The target was the JAB domain-containing protein from Paenibacillus.

Target sequence: MLDSTAASTLSLSPQAYASIVSYCQSQLPNEACGLLASSVTSPSSTLSDNVPLAVDVALPIANVHPEPRHAFTFDPQAWINAYYFMMRTNQSLIGYFHSHPTTAPIPSLSDAAGLPQGTDPVMLIVSFAATQPQLSAYRLLSSAQTWFTLTVAITPEAPIK

Starting nanobody, numbered sequentially along the chain: QVQLQESGGGLVQAGGSLRLSCAASGRTSSILTMGWFRQAPGKEREFVAAILVYSSITKYVDSVKGRFTISRDNSKNTVYLEMNSLKPEDTAVYYCGAATEYYYDTGIPEDYAYWGQGTQVTVSS

Computed backbone of the complex, before any changes:
């Protein structure tokens, strides 16, 4: 029971939530994309069902897809630079985000193709199809080619001086 | 392009406080990091503090840690440097910089693509 309930939530700090939405909105009408990270967990090479999915860092990556209104591709150099930045600042990669400028926050198979293979990546989708931004989160179970839905929660963190 | 304008510099007694502002305009959504640097006469421009715009991670040079605070006003595209317990060795021209790519070290001036013209801070003993 722990694995199904413990792995069902993606928690965002209020600052990470605001930053993700603000960045995605600034990129309209193009899809935005980027990395989700945690500064409170030691760097790990493995994301597992038992690891808390808490995000307090957003790292935008330029979308270099030739049709950016409808798809995303991470800029490869910017991705590499962000990865090394995370390593230097002791952050752990939690997952990825991208936006849907006009469609619901439901993942497509093309969304899966844009993610690193060999992991069960977490994906946050920010949709602007409705009047207010709508967020949905998923974990791709690569062996089953299946998106597992995660609850998105905004969790306050105590400030550290 | 991106334009940066510093303000808030001046003359202050040792132990005093100042707040510097850096207002960004133009294509500001491309900015990933905002930094403060300072340059005393005859010296190289040195890192003071930086903030990652979309994650609020802050970095400081050791000599200002605990005395200076970098912050950002999301609604105004403005970054602040609150300087407390000022010392004569803090005297310098303070520059605001903006980086549009990620780099290993936020303290490398050559990695910042845009700069303001600077604001003078003078701390008298």
């Amino acid at each position: 029971m722990l694995d199904s309930t413990a792995a069902s939530t993606l928690s965002l700090s209020p600052q990470a939530y605001a930053s993700i939405v603000s960045y995605c909105q600034s990129q309209l009408p193009n899809e935005a994309c980027g990395l989700l990270a945690s500064s409170v967990t030691s760097p790990s090479s493995t994301l597992s069902d038992n690891v808390p999915l808490a995000v307090d860092v957003a790292l935008p990556i330029a979308n270099v897809h030739p049709e950016p209104r409808h798809a995303f591709t991470f800029d490869p150099q910017a991705w590499i630079n962000a990865y090394y930045f995370m390593m230097r600042t002791n952050q752990s990669l939690i997952g990825y985000f991208h936006s849907h400028p006009t469609t619901a926050p439901i993942p497509s198979l093309s969304d899966a193709a844009g993610l690193p293979q060999g992991t069960d990546p977490v994906m946050l989708i920010v949709s602007f199809a409705a009047t207010q931004p709508q967020l949905s989160a998923y974990r791709l179970l690569s062996s089953a080619q299946t998106w597992f839905t995660l609850t998105v929660a905004i969790t306050p963190e105590a400030p550290i001086k | 392009q991106v334009q940066l304008q510093e303000s808030g510099g001046g003359l202050v007694q040792a132990g005093g406080s100042l707040r510097l502002s850096c207002a960004a305009s133009g294509r500001t959504s491309s900015i990933l990091t905002m930094g403060w640097f300072r340059q005393a006469p005859g010296k190289e421009r040195e890192f003071v503090a930086a903030i990652l715009v979309y994650s609020s991670i802050t970095k400081y040079v050791d000599s200002v840690k605990g005395r200076f605070t970098i912050s950002r006003d999301n609604s105004k595209n403005t970054v602040y440097l609150e300087m407390n317990s000022l010392k004569p060795e803090d005297t310098a021209v303070y520059y605001c910089g903006a980086a549009t790519e990620y780099y290993y070290d936020t303290g490398i001036p050559e990695d910042y693509a845009y700069w303001g013209q600077g604001t003078q801070v003078t701390v008298s003993s």

All structures and binding outcomes here came from computed predictions, and none was measured.

## Mutant 1

Versus the starting design, L52M/E101W was predicted to be a much stronger binder, and it became the best design so far. In CDR3, Glu101 had only grazed the target's Asn81, whereas Trp101 packed against Gln77, Ala78 and Asn81. In CDR2, Met52 took over the contact of Leu52 with the target's Phe85. The binder's Tyr102 gained packing on Phe85 and lost it on Pro60, while its Tyr104 traded Tyr84 for Thr89. The broad indole covering a helical surface was the likeliest source of the gain, though the substitutions were not separated.

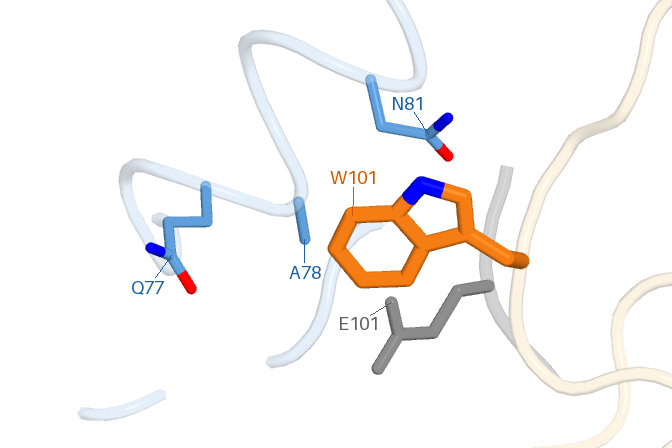
E101W beside the target's Gln77, Ala78 and Asn81, with the old side chain gray, the new one orange and target residues blue. Here and below, any dashes link polar atoms that lie close in one sampled model; the description keeps to bonds found in a majority of the models.

## Mutant 2

The binder bearing Y54Q/S55D/Y103N was predicted to stick far worse than the best design so far. In CDR2, Tyr54 had packed on the target's Tyr23 and Pro60 and hydrogen-bonded to Ser19 through its own backbone. The mutant adopted a different pose, with Gln54 only brushing Ser26 and Gln27, and the faint contacts at binder positions 55 and 103 vanished. Losing the ring at 54 may have unseated the loop.

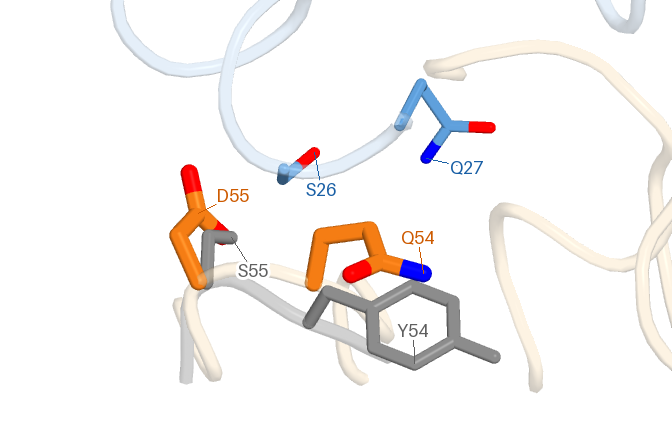
Y54Q/S55D near the target's Ser26 and Gln27, with the old binder laid onto the new pose.

## Mutant 3

With A99L/P109E/A113D included, the binder was expected to outbind the best design so far, and these substitutions were kept. None of the three CDR3 positions touched the target steadily, before or after. A hydrogen bond appeared between framework Arg72 and the target's Ser19, which hinted at an indirect effect on how the binder sat.

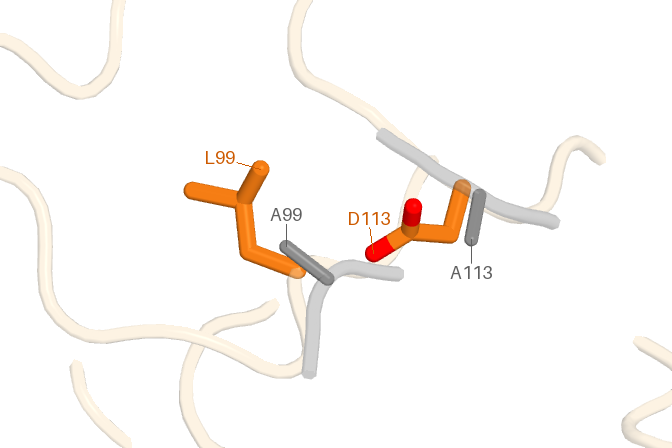
A99L/A113D, with no target residue close enough to draw.

## Mutant 4

Predicted binding after M52W/W101I/Y104R was far worse than that of the best design so far. No reliable pose emerged, so only the old contacts offered clues. Met52 had rested on the target's Phe85, Trp101 on Gln77, Ala78 and Asn81, and Tyr104 on Arg88 and Thr89. Tryptophan may have crowded the first site, isoleucine covered too little of the second, or arginine been repelled by Arg88.

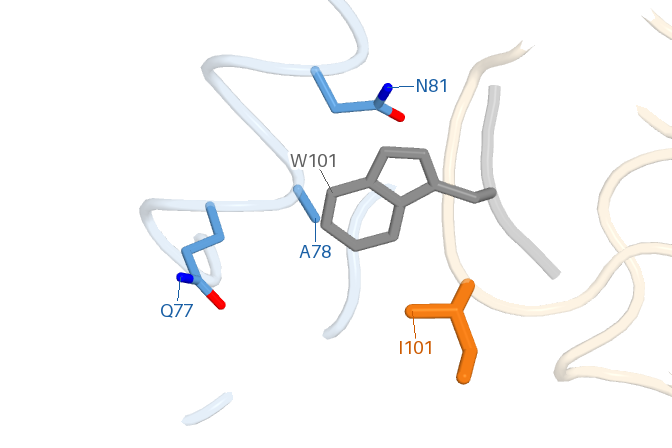
W101I laid onto the earlier design's pose, beside the target's Gln77, Ala78 and Asn81.

## Mutant 5

Next to the best design so far, S29H/M52Y/Y54M was predicted to bind much more weakly, and it could not be placed with confidence. It replaced CDR1 Ser29, which had hydrogen-bonded to the target's Gln27, and removed the Tyr54 ring from Ser19, Tyr23 and Pro60. It also put another aromatic at binder position 52, where Phe85 may have left little room. Any of these could have been responsible.

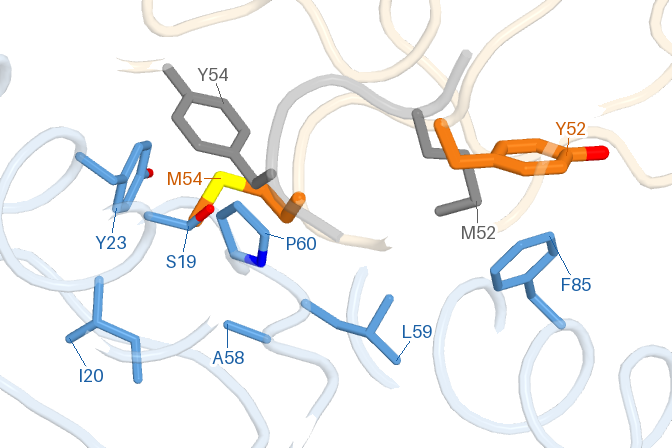
Y54M/M52Y with the target's Ser19, Tyr23, Pro60, Phe85 and nearby residues.

## Mutant 6

I57L/Y102W/Y103F greatly weakened the modelled interaction and left no dependable pose. The binder's Ile57 had packed on the target's Val57 and Phe85, while Tyr103 had scarcely reached Phe85. Tyr102 was more deeply engaged, packing on Leu59, Asn81, Ala82 and Phe85, with a side-chain hydrogen bond to the Pro60 backbone and a backbone hydrogen bond to Asn81. Tryptophan is larger and lacks the hydroxyl, which made Y102W the main suspect.

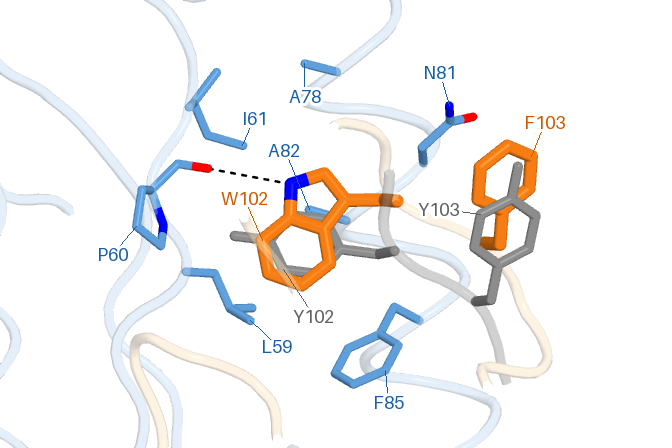
Y102W/Y103F with the target's Leu59, Pro60, Asn81, Ala82, Phe85 and their neighbors.

## Mutant 7

Versus the best design so far, Y54H/S56N/Y104F was predicted to be the weaker binder. His54 kept the backbone hydrogen bond to the target's Ser19 and the packing on Tyr23 and Pro60, but no longer packed on Ser19. Asn56 settled against Gln15, which Ser56 had only skimmed, and Phe104 preserved the contacts with Arg88 and Thr89. The smaller ring at 54 or the missing hydroxyl at 104 may have outweighed the added contact.

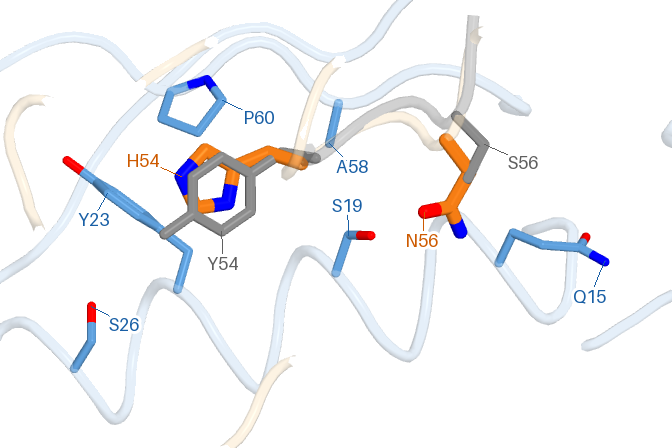
Y54H/S56N with the target's Gln15, Ser19, Tyr23, Pro60 and surrounding residues.

## Mutant 8

The binder bearing M52L/V53L/W101E was expected to stick less well than the best design so far. Leu52 still packed on the target's Phe85, and Leu53, like the valine, hardly touched Ser19. Glu101 gave up the tryptophan's packing for a glancing contact with Asn81. The hydrogen bonds from the binder's Arg72 to Ser19 and from its Tyr102 backbone to Asn81 also disappeared.

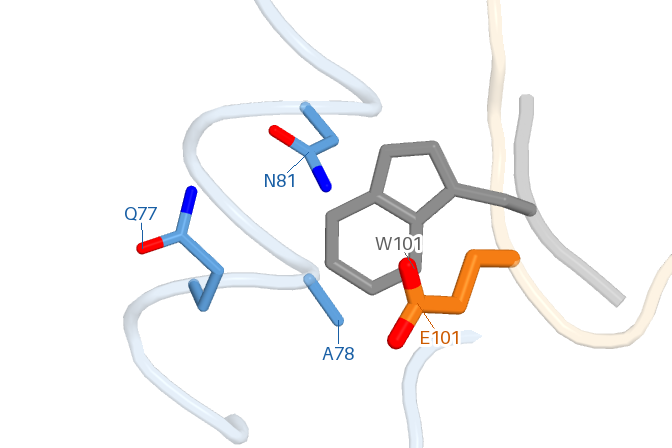
W101E beside the target's Gln77, Ala78 and Asn81.

## Mutant 9

With just M52L/W101E, the binder was again predicted to underperform the best design so far, so V53L was not needed for a loss. Leu52 stayed on the target's Phe85, but Glu101 made no lasting contact. The binder's Tyr102 lost its backbone bond to Asn81 and its packing on Phe85, and Tyr104 left Thr89. This suggested that Trp101 also helped to seat the neighboring CDR3 residues.

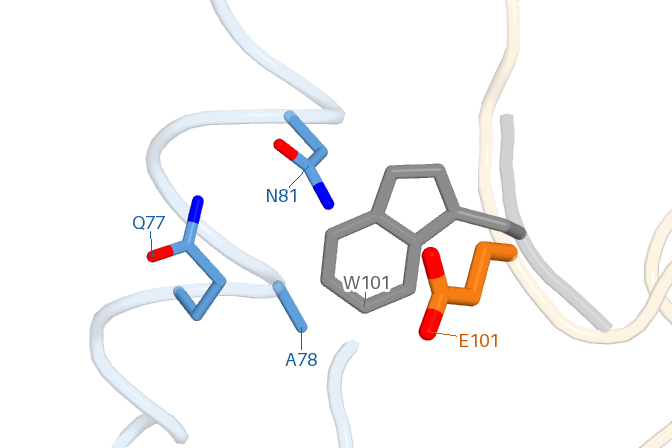
W101E and the target's Gln77, Ala78 and Asn81.

## Mutant 10

Computed binding after Y54I/S55T fell far below that of the best design so far. Ile54 retained the backbone hydrogen bond to the target's Ser19 but packed only on Pro60. Thr55 merely brushed Val57 and Ala58, where Ser55 had packed on Val57, and the binder's Arg72 lost its bond to Ser19. A short, branched side chain at 54 apparently could not span the surface that a ring had covered.

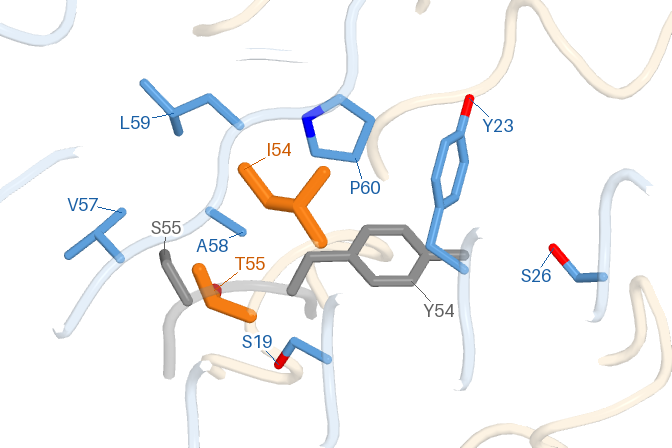
Y54I/S55T with the target's Ser19, Tyr23, Val57, Ala58, Pro60 and adjacent residues.

## Mutant 11

Next to the best design so far, W101S/Y102V was predicted to bind far worse, with no trustworthy pose. The two CDR3 rings had covered the target's helix from Gln77 to Phe85 and reached across to Leu59 and Pro60. Serine and valine were probably too small to replace that packing, and valine had no hydroxyl to offer the Pro60 backbone.

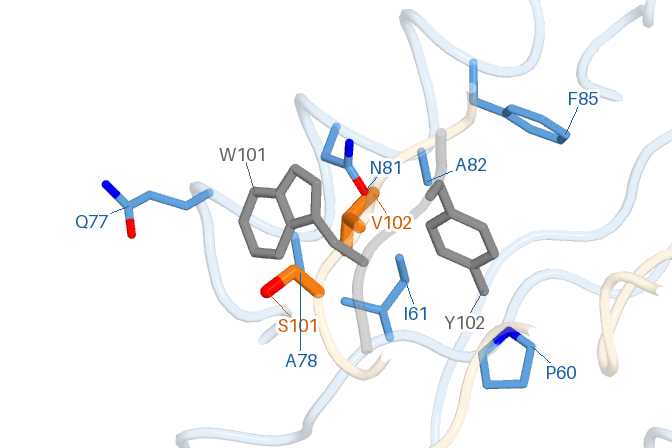
Y102V/W101S laid onto the earlier design's pose, near the target's Pro60, Gln77, Ala78, Asn81, Ala82 and Phe85.

## Mutant 12

M34V/T106W/I108R strengthened the predicted interaction and was carried forward. Position 34 in CDR1 and positions 106 and 108 in CDR3 had no steady contact with the target in either design, so the contacts did not explain the gain.

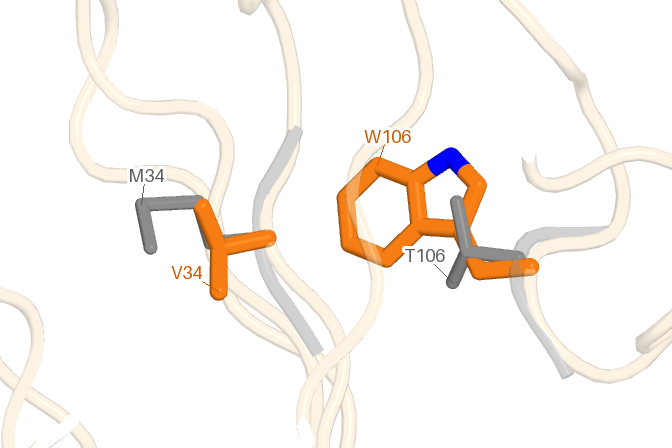
M34V/T106W, with no target residue near enough to show.

## Mutant 13

Versus the best design so far, M52K/S55V/Y104E was predicted to be a far weaker binder. Glu104 formed a salt bridge with the target's Arg88, on which the tyrosine had packed, and lay against Phe85 and Thr89. However, Lys52 left Phe85, and Val55 packed on Ser19 in place of the serine's hydrogen bond to the Ala58 backbone.

The pose shifted, and the binder's Asn74 gained a hydrogen bond to Ser22. Meanwhile its Ser29 and Arg72 lost their bonds to Gln27 and Ser19, and Tyr102 stopped packing on Asn81. The salt bridge apparently could not offset these losses.

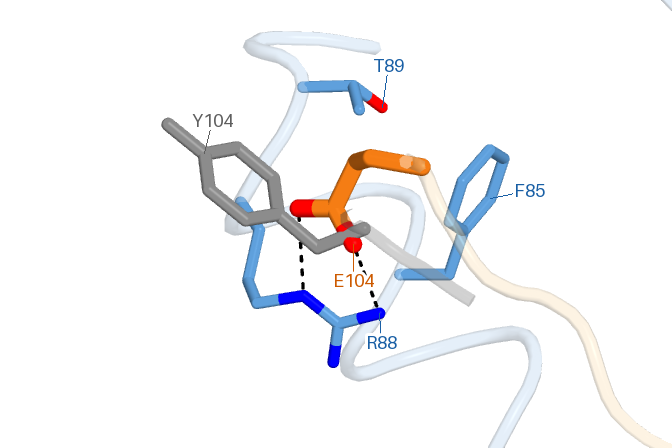
Y104E beside the target's Phe85, Arg88 and Thr89.

## Mutant 14

The binder bearing S29F/M52L/E109P was predicted to hold the target less well than the best design so far. Phe29 packed on the target's Gln27 but could not make the serine's hydrogen bond. Leu52 remained on Phe85, and position 109 stayed out of contact. The binder's Ile57 and Trp106 gained packing on Val57 and Phe85, respectively, and Tyr104 hydrogen-bonded to Arg88. The lost bond or either reversion to a starting residue could have outweighed these additions.

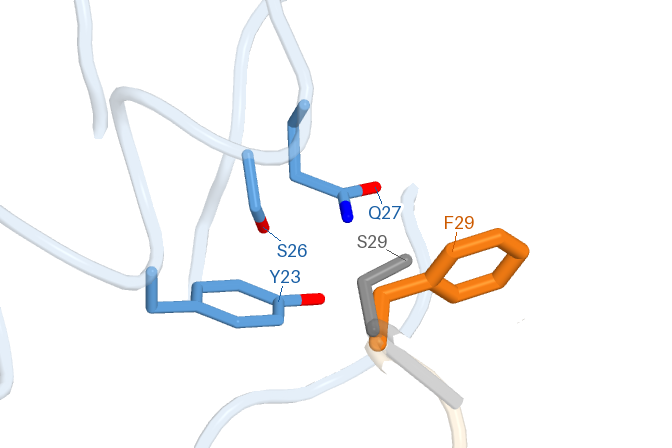
S29F near the target's Tyr23, Ser26 and Gln27.

## Mutant 15

With V53S/W101E included, the binder was expected to fall far short of the best design so far, and no pose was convincing. The substitution at 101 again removed the indole from the target's Gln77, Ala78 and Asn81, this time with Met52 retained. Val53 had barely reached Ser19, but the drop exceeded those of the earlier W101E mutants, so it may have helped to shape CDR2.

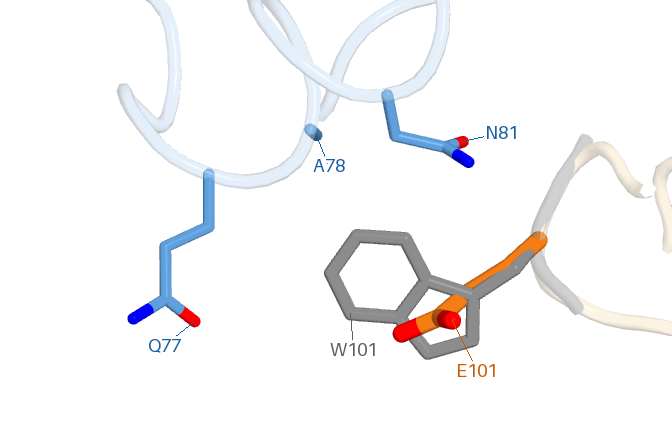
W101E laid onto the earlier design's pose, beside the target's Gln77, Ala78 and Asn81.

## The final design and the target's preferences

The best design overall was mutant 12, which carried M34V/L52M/A99L/E101W/T106W/I108R/P109E/A113D. It was predicted to bind far better than the start, with moderate confidence in its interface.

Final sequence: QVQLQESGGGLVQAGGSLRLSCAASGRTSSILTVGWFRQAPGKEREFVAAIMVYSSITKYVDSVKGRFTISRDNSKNTVYLEMNSLKPEDTAVYYCGALTWYYYDWGREEDYDYWGQGTQVTVSS

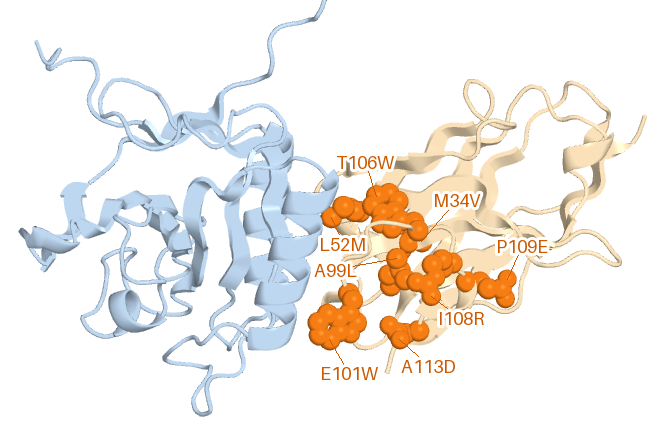
The final complex, with the target pale blue, the binder pale orange and side chains that differ from the start as orange spheres.

The predictions favored three aromatic anchors on the binder: Trp101 over the target's Gln77, Ala78 and Asn81; Tyr102 between Leu59 and the Asn81 to Phe85 surface, with its hydroxyl on the Pro60 backbone; and Tyr54 across Ser19, Tyr23 and Pro60. Every mutant that replaced one of these was predicted to bind worse, although always with other substitutions present.

Around them, the models favored a flexible, nonpolar Met52 on the target's Phe85 and Tyr104 against Arg88. Hydrogen bonds came from the binder's Ser29 to Gln27, Ser55 to the Ala58 backbone and Arg72 to Ser19. Substitutions away from the contact surface, mostly in CDR3, also improved predicted binding.

The predictions argued against smaller side chains at the three anchors, tryptophan at 102, an aromatic or lysine at 52, a charge at 104, and trading the serines at 29 and 55 for larger residues.